Side-chain variants of a minibinder against RNA polymerase subunit Rpo11

Target, DNA-directed RNA polymerase subunit Rpo11: MPVRLLANDGVELKLRIVGEGTSTLQLFRSRLNDHPDVEYANFFIGHPDLDDPELYLRVKKGKNASKVMSELCDSIIGDFSALKI

Starting binder, 71 residues: PLFFALFHFLMLTRKRTRRVIRQTREKEARGDDPKDIERLKRELRRLVRIAERAAPPFRIELKKFIAFINS

Predicted complex (target, then binder):
Amino acid sequence: MPVRLLANDGVELKLRIVGEGTSTLQLFRSRLNDHPDVEYANFFIGHPDLDDPELYLRVKKGKNASKVMSELCDSIIGDFSALKI
Amino acid sequence: PLFFALFHFLMLTRKRTRRVIRQTREKEARGDDPKDIERLKRELRRLVRIAERAAPPFRIELKKFIAFINS
């Protein structure tokens, strides 16, 4: 499985992502940290030649990490509608 | 996986779309050649169409991804 769920308690989400490059992870980190309900997001690659990346997301108390992830991804599509001239 | 590939594609497309919008607005404000402005507007319409065609498969993969992380 190219994505492995390491933990999700509703506030913290940890994923291991096989085969994704740093450019995709950097875009995720940047977008997540811009979201008002996100307290902290980052990714970690232990040994770049040996380890798969881990994505970490922590949302603010009273918020849900899965919902924030869904809202963030839906907003990307909505951004195109808002950007039309 | 397809979800991450579509996410990456849409984010890059969004970045280029924002750049084209900014360029168009700057040229309009300067009173630049209408042909140059129209070329940028055509590129903008092309970028939006590309994103619109990618949105349905991205939404499908997003639903799968969300179901997975809640499993």

The site is a largely hydrophobic surface formed by target helices and neighboring strands. Binder helix 1 lays F3, F4 and F7 around target F28, then runs past target R31, D79 and F80. Binder helix 2 returns from the target's C-terminal I85, along target I77, C73 and M69, to the strand residues L5, L13 and L15. All structures and binding effects described here are computed, and confirming them would take experiments.

Each step mutates the binder and compares the variant with the running best, initially the starting design. Mutations carry forward only where stated.

Step 1. R18V and F58S replace an arginine resting on target L83 and a phenylalanine covering target C73 and I77. The variant ranks far lower. No reliable bound arrangement is predicted. Serine probably leaves the hydrophobic patch uncovered, although R18V may also contribute.

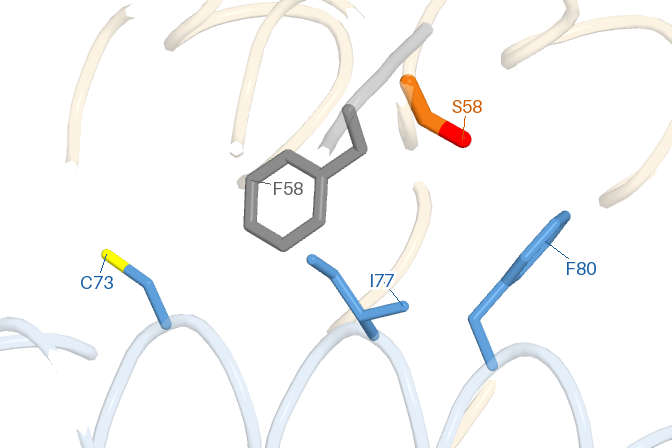
Binder F58S beside target C73, I77 and F80, with the old side chain gray, the new one orange and target residues blue. Here and below, any dashes link polar atoms that lie close in one sampled model; a bond that most other predictions lack is treated as absent in the text.

Step 2. F4Y adds a hydroxyl to a ring contacting target V3, I17, E20, T24 and F28, while F65D replaces a ring lying on target L15 and M69. The pair is predicted to be severely damaging. The binder cannot be placed with confidence; a likely cause is the cost of burying aspartate against nonpolar side chains.

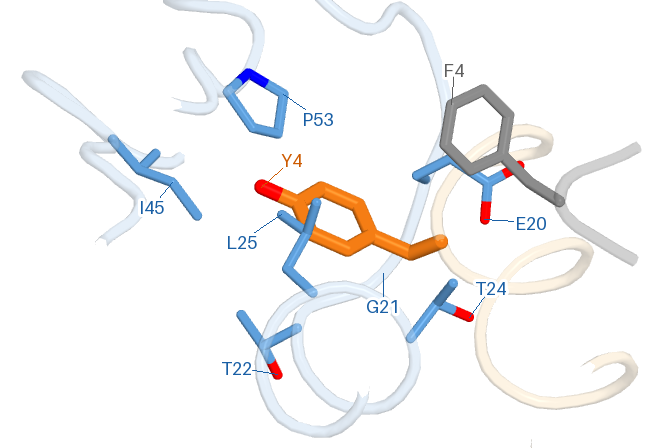
F4Y laid onto the earlier design's pose, near target E20, T24 and L25.

Step 3. P1S changes the N-terminal residue next to target P2, and L62Q changes a leucine touching target C73. This variant ranks higher and becomes the running best. Both contacts survive, while the S1 backbone hydrogen-bonds to target E20, and Q62 to target D74 and the S70 backbone. Glutamine seems suited to this border between nonpolar and polar surface, but either mutation could account for the gain.

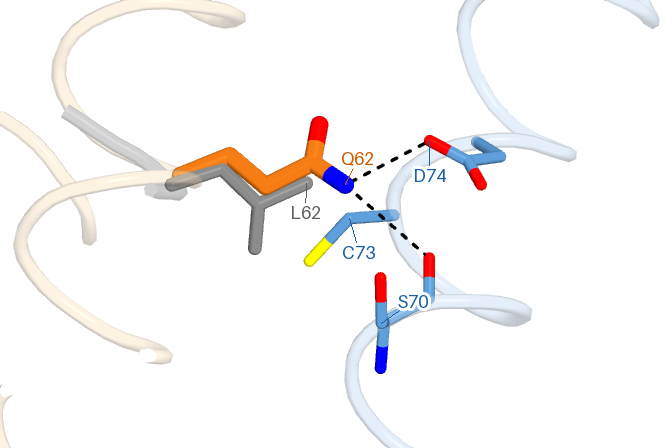
L62Q with target S70, C73 and D74.

Step 4. L44A shortens a side chain on target I85, and V48L lengthens one on target K84. Together they outperform the running best in silico, and both carry forward. A44 still touches target I85, and L48 reaches target F80 and I85. Binder K41 also meets I85, and binder R25 hydrogen-bonds to the target K84 backbone, though binder E52 loses its salt bridge to that lysine. Redistributing bulk may seat the target's tail more snugly.

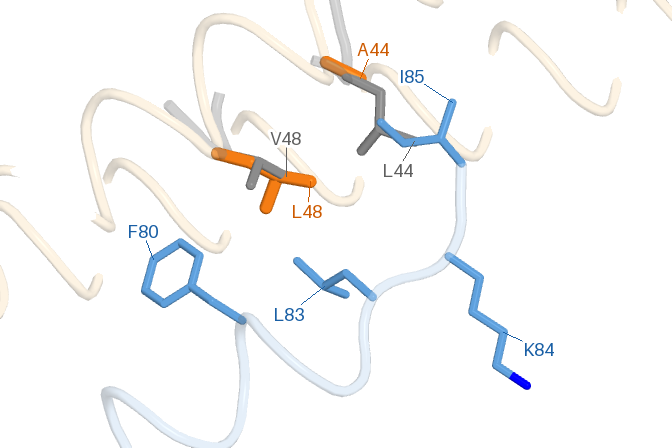
V48L and L44A with target F80, L83, K84 and I85.

Step 5. F4Y and F65Y add hydroxyls to two rings, the first among target V3, I17, E20, T24 and F28, the second on target L15 and M69. The result ranks lower. Y4 loses target V3 and Y65 loses target L15, and neither gains a hydrogen bond to the target, suggesting uncompensated burial of polar groups. The milder drop than in step 2 hints that position 65 accepts tyrosine more readily than aspartate, though the backgrounds differ.

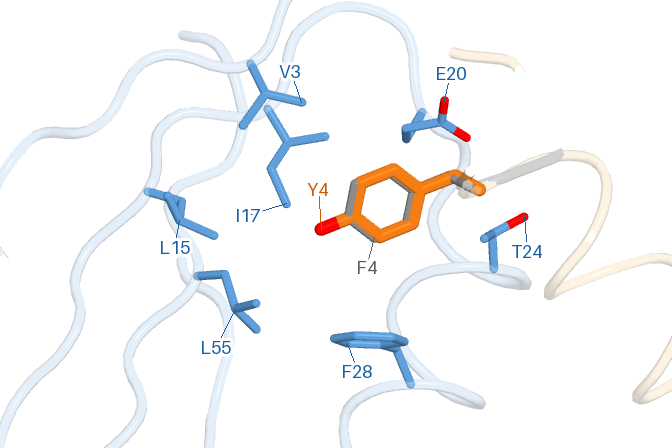
F4Y among target V3, I17, E20, T24 and F28.

Step 6. F7I replaces a ring touching target T24, L27, F28, R31 and I76; R25K replaces the arginine bonded to the target K84 backbone. The pair is predicted to be tolerated, with essentially no change in rank. I7 retains target F28 and I76, while K25 only grazes K84. The remaining hydrophobic contacts at position 7 apparently suffice, and the arginine's hydrogen bond looks dispensable.

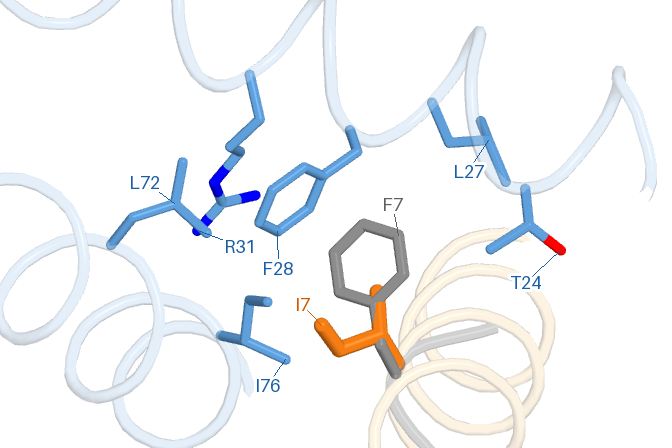
F7I with target T24, L27, F28, R31 and I76.

Step 7. F7Y alters the same ring, and A51L enlarges an alanine facing target F80. In silico, the variant underperforms by a wide margin. Y7 hydrogen-bonds to the backbone of target L27 and F28, and L51 stays on F80, but binder L10, T13 and R45 lose target I76, F80 and I85, respectively. Added bulk at either position may disturb neighboring packing by more than the new bonds repay.

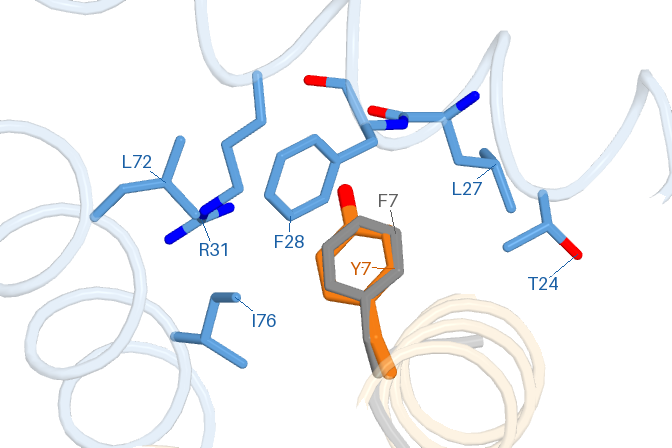
F7Y with target L27, F28, L72 and I76.

Step 8. K41V changes a lysine lying against target I85, and I66Y an isoleucine against target M69 and S70. A far lower rank follows. Without a dependable model of the complex, the cause is uncertain, though tyrosine may be too large to fit against the target helix.

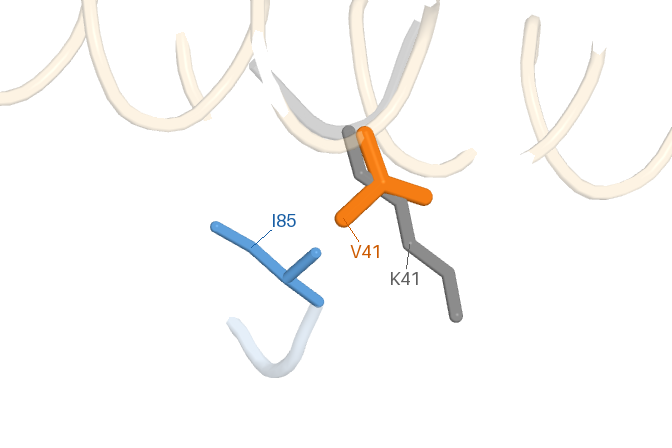
K41V laid onto the earlier design's pose, beside target I85.

Step 9. F4T alone removes the ring contacting target V3, I17, E20, T24 and F28. The variant ranks about level with the running best. T4 gives up that packing and hydrogen-bonds to target E20, which loses its bond to binder S1. Binder H8 meanwhile gains contacts with target S23 and L27. These exchanges may balance, so an aromatic residue appears optional here.

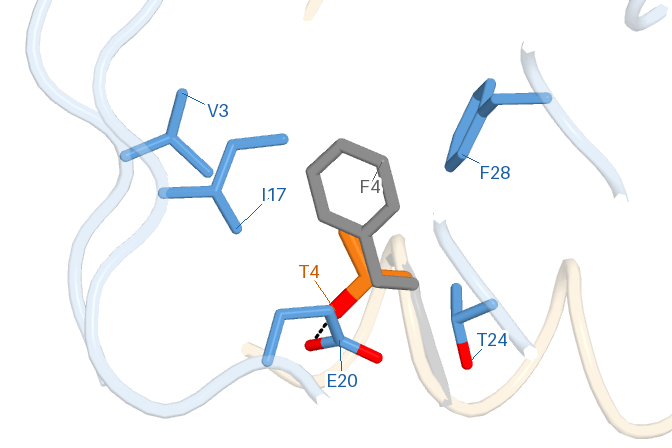
F4T with target V3, I17, E20, T24 and F28.

Step 10. S1L replaces the serine whose backbone hydrogen-bonds to target E20. The mutation is predicted to be damaging. Leucine touches target V3 instead, and the bond disappears. The larger, nonpolar side chain may draw the terminus away from a more useful polar contact.

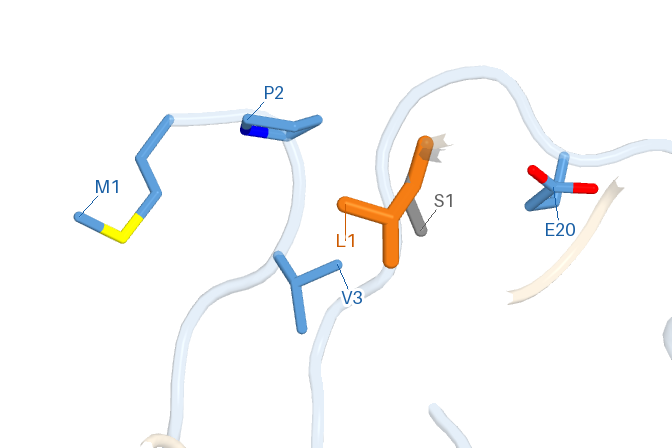
S1L near target M1, P2, V3 and E20.

Step 11. R14L removes an arginine that lies against target D79 and F80, forming a salt bridge with D79 but sitting near the positive target R31. The mutation is predicted to be advantageous and joins the running best. L14 keeps the packing, and binder R18 leaves target L83 to take over the salt bridge. Leucine plausibly supplies the nonpolar contact without a charge, although R18 now approaches R31 itself, so relief of repulsion is at most a partial explanation.

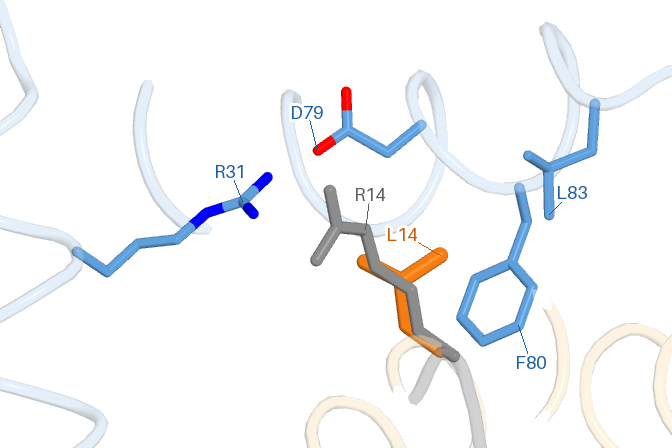
R14L with target R31, D79, F80 and L83.

Step 12. L48Y replaces a leucine on target I85. I69F replaces an isoleucine nestled among target L13, L15, S66 and M69, with its backbone bonded to target N8. The combination ranks far lower. No trustworthy binding geometry emerges, perhaps because one or both rings overfill spaces that accommodate aliphatic side chains.

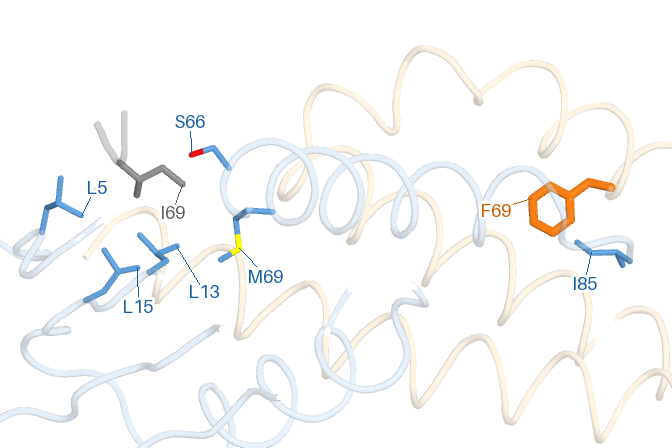
I69F laid onto the earlier design's pose, among target L5, L13, L15, S66 and M69.

Step 13. M11E puts an acid in place of a methionine touching target R31 and I76. It is predicted to be tolerated, leaving the ranking much as it was. E11 forms a salt bridge with target R31 and touches target L27, but leaves I76. The charge pair may only just repay the cost of stripping water from glutamate.

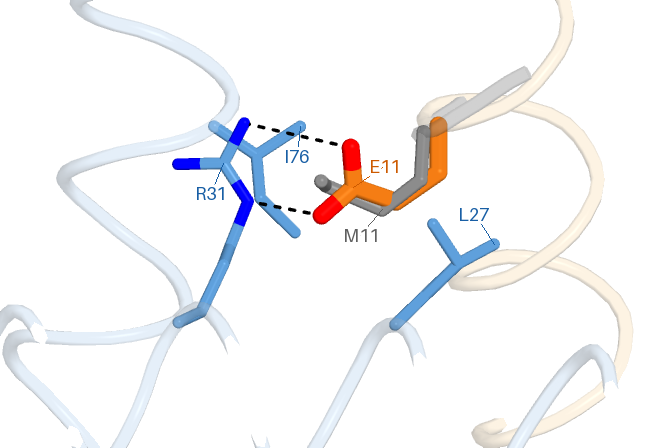
M11E with target L27, R31 and I76.

Step 14. M11E, again replacing the methionine on target R31 and I76, is paired with T17I, at a threonine touching target L83. The variant ranks neither clearly higher nor lower. The salt bridge to R31 recurs, and binder I17 reaches target F80 as well as L83. Comparison with step 13 suggests that this extra nonpolar contact adds little.

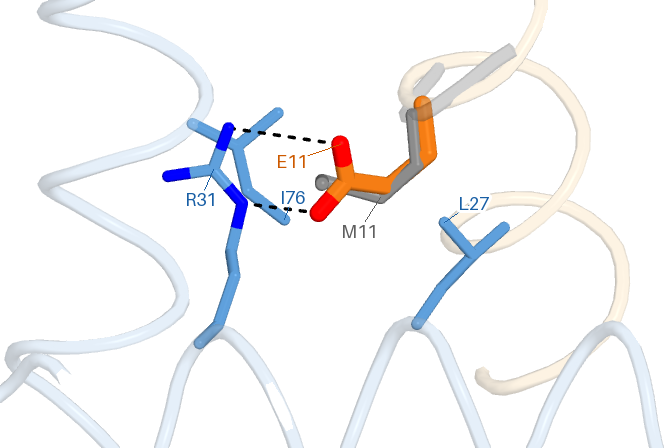
M11E in the double mutant, with target L27, R31 and I76.

Step 15. R45L changes an arginine alongside target I85, and I69W the isoleucine among target L13, L15, S66 and M69. The design underperforms heavily in silico. Its placement on the target is unresolved. As in step 12, crowding by a ring at position 69 is plausible, but neither step isolates that change.

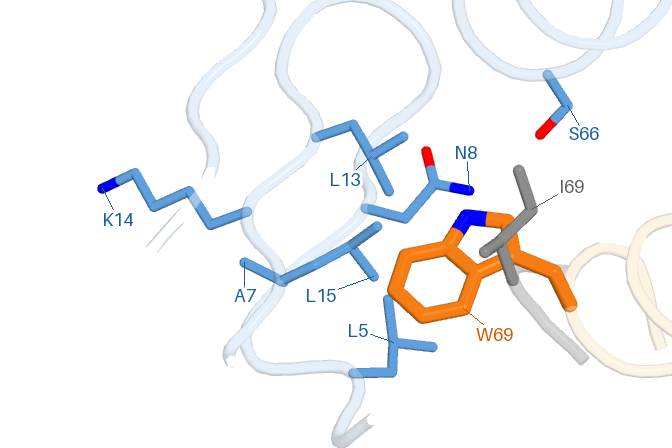
I69W laid onto the earlier design's pose, near target L5, N8, L13, L15 and S66.

Step 16. I66M replaces the isoleucine on target M69 and S70, while I69V trims the one contacting target N8, L13, L15, S66 and M69. The pair ranks lower. M66 adds target S66, but V69 keeps only target L13 and L15, losing the backbone bond to N8. Valine may underfill the pocket, and methionine's flexibility could carry its own cost.

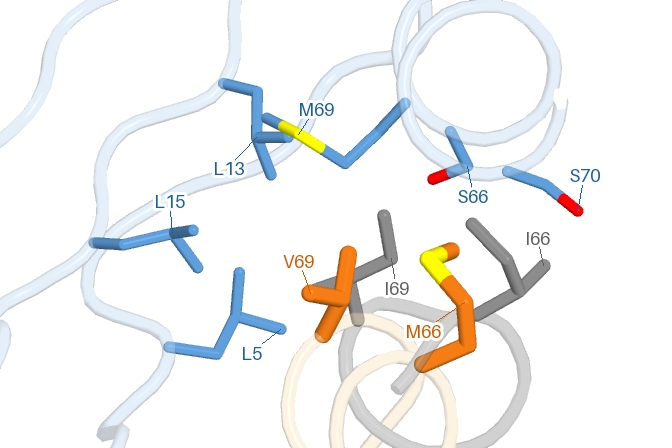
I69V and I66M with target L13, L15, S66, M69 and S70.

Step 17. L10F and A44V enlarge residues touching target F80 and I85, respectively. The combination is predicted to be highly damaging. Modelling yields no convincing complex, so contacts cannot explain the result, though crowding at either position is possible.

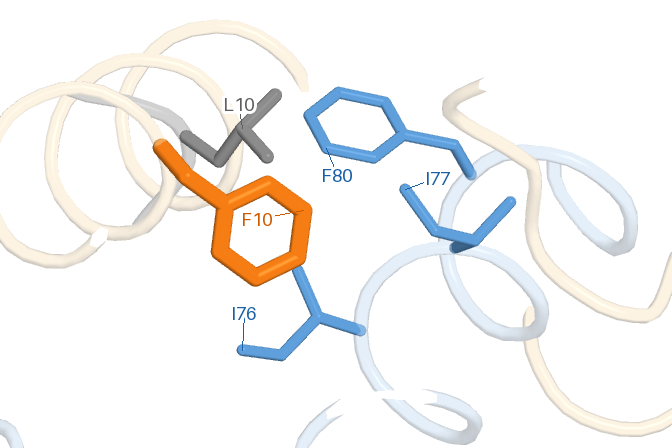
L10F laid onto the earlier design's pose, beside target I76, I77 and F80.

The overall best is the design from step 11, carrying P1S, R14L, L44A, V48L and L62Q. It ranks far higher than the start, and its interface is predicted with confidence.

Final binder: SLFFALFHFLMLTLKRTRRVIRQTREKEARGDDPKDIERLKREARRLLRIAERAAPPFRIEQKKFIAFINS

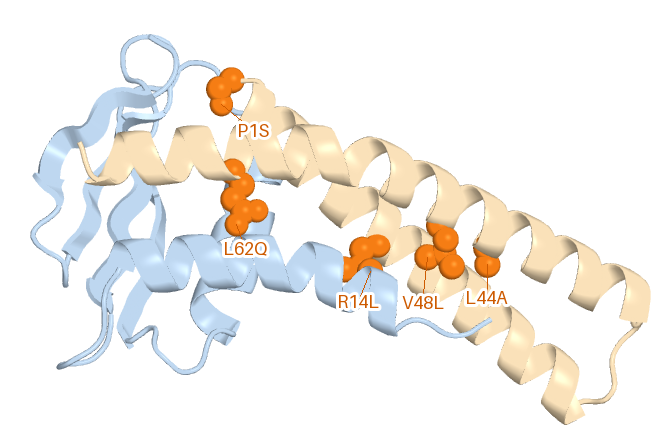
The final complex, with the target pale blue, the binder pale orange and side chains that differ from the start as orange spheres.

The predictions favor a binder that covers this target with a long nonpolar face. Binder F3, F4 and F7 surround target F28, binder F58 covers target C73 and I77, and binder F65, I66, F68 and I69 span the target's strands and the helix around M69. Phenylalanine at 58 and 65 and isoleucine at 66 and 69 appear worth keeping, although the evidence comes from paired mutations. Helix 1 allows some latitude: threonine at 4, isoleucine at 7 and glutamate at 11 are tolerated without clear benefit.

Toward the target's C terminus, the models prefer leucine at binder position 14, against target D79 and F80, and alanine at 44 combined with leucine at 48, beside target I85. At the polar margins they favor serine at 1 together with glutamine at 62, which hydrogen-bonds to target S70 and D74.

The predictions argue against leucine at position 1 and, subject to the same caution about pairs, against polar replacements at 58 and 65, larger or smaller residues at 69, and added bulk at 7, 10, 44, 48, 51 or 66. Side chains sized to the available space appear to matter more than additional contacts.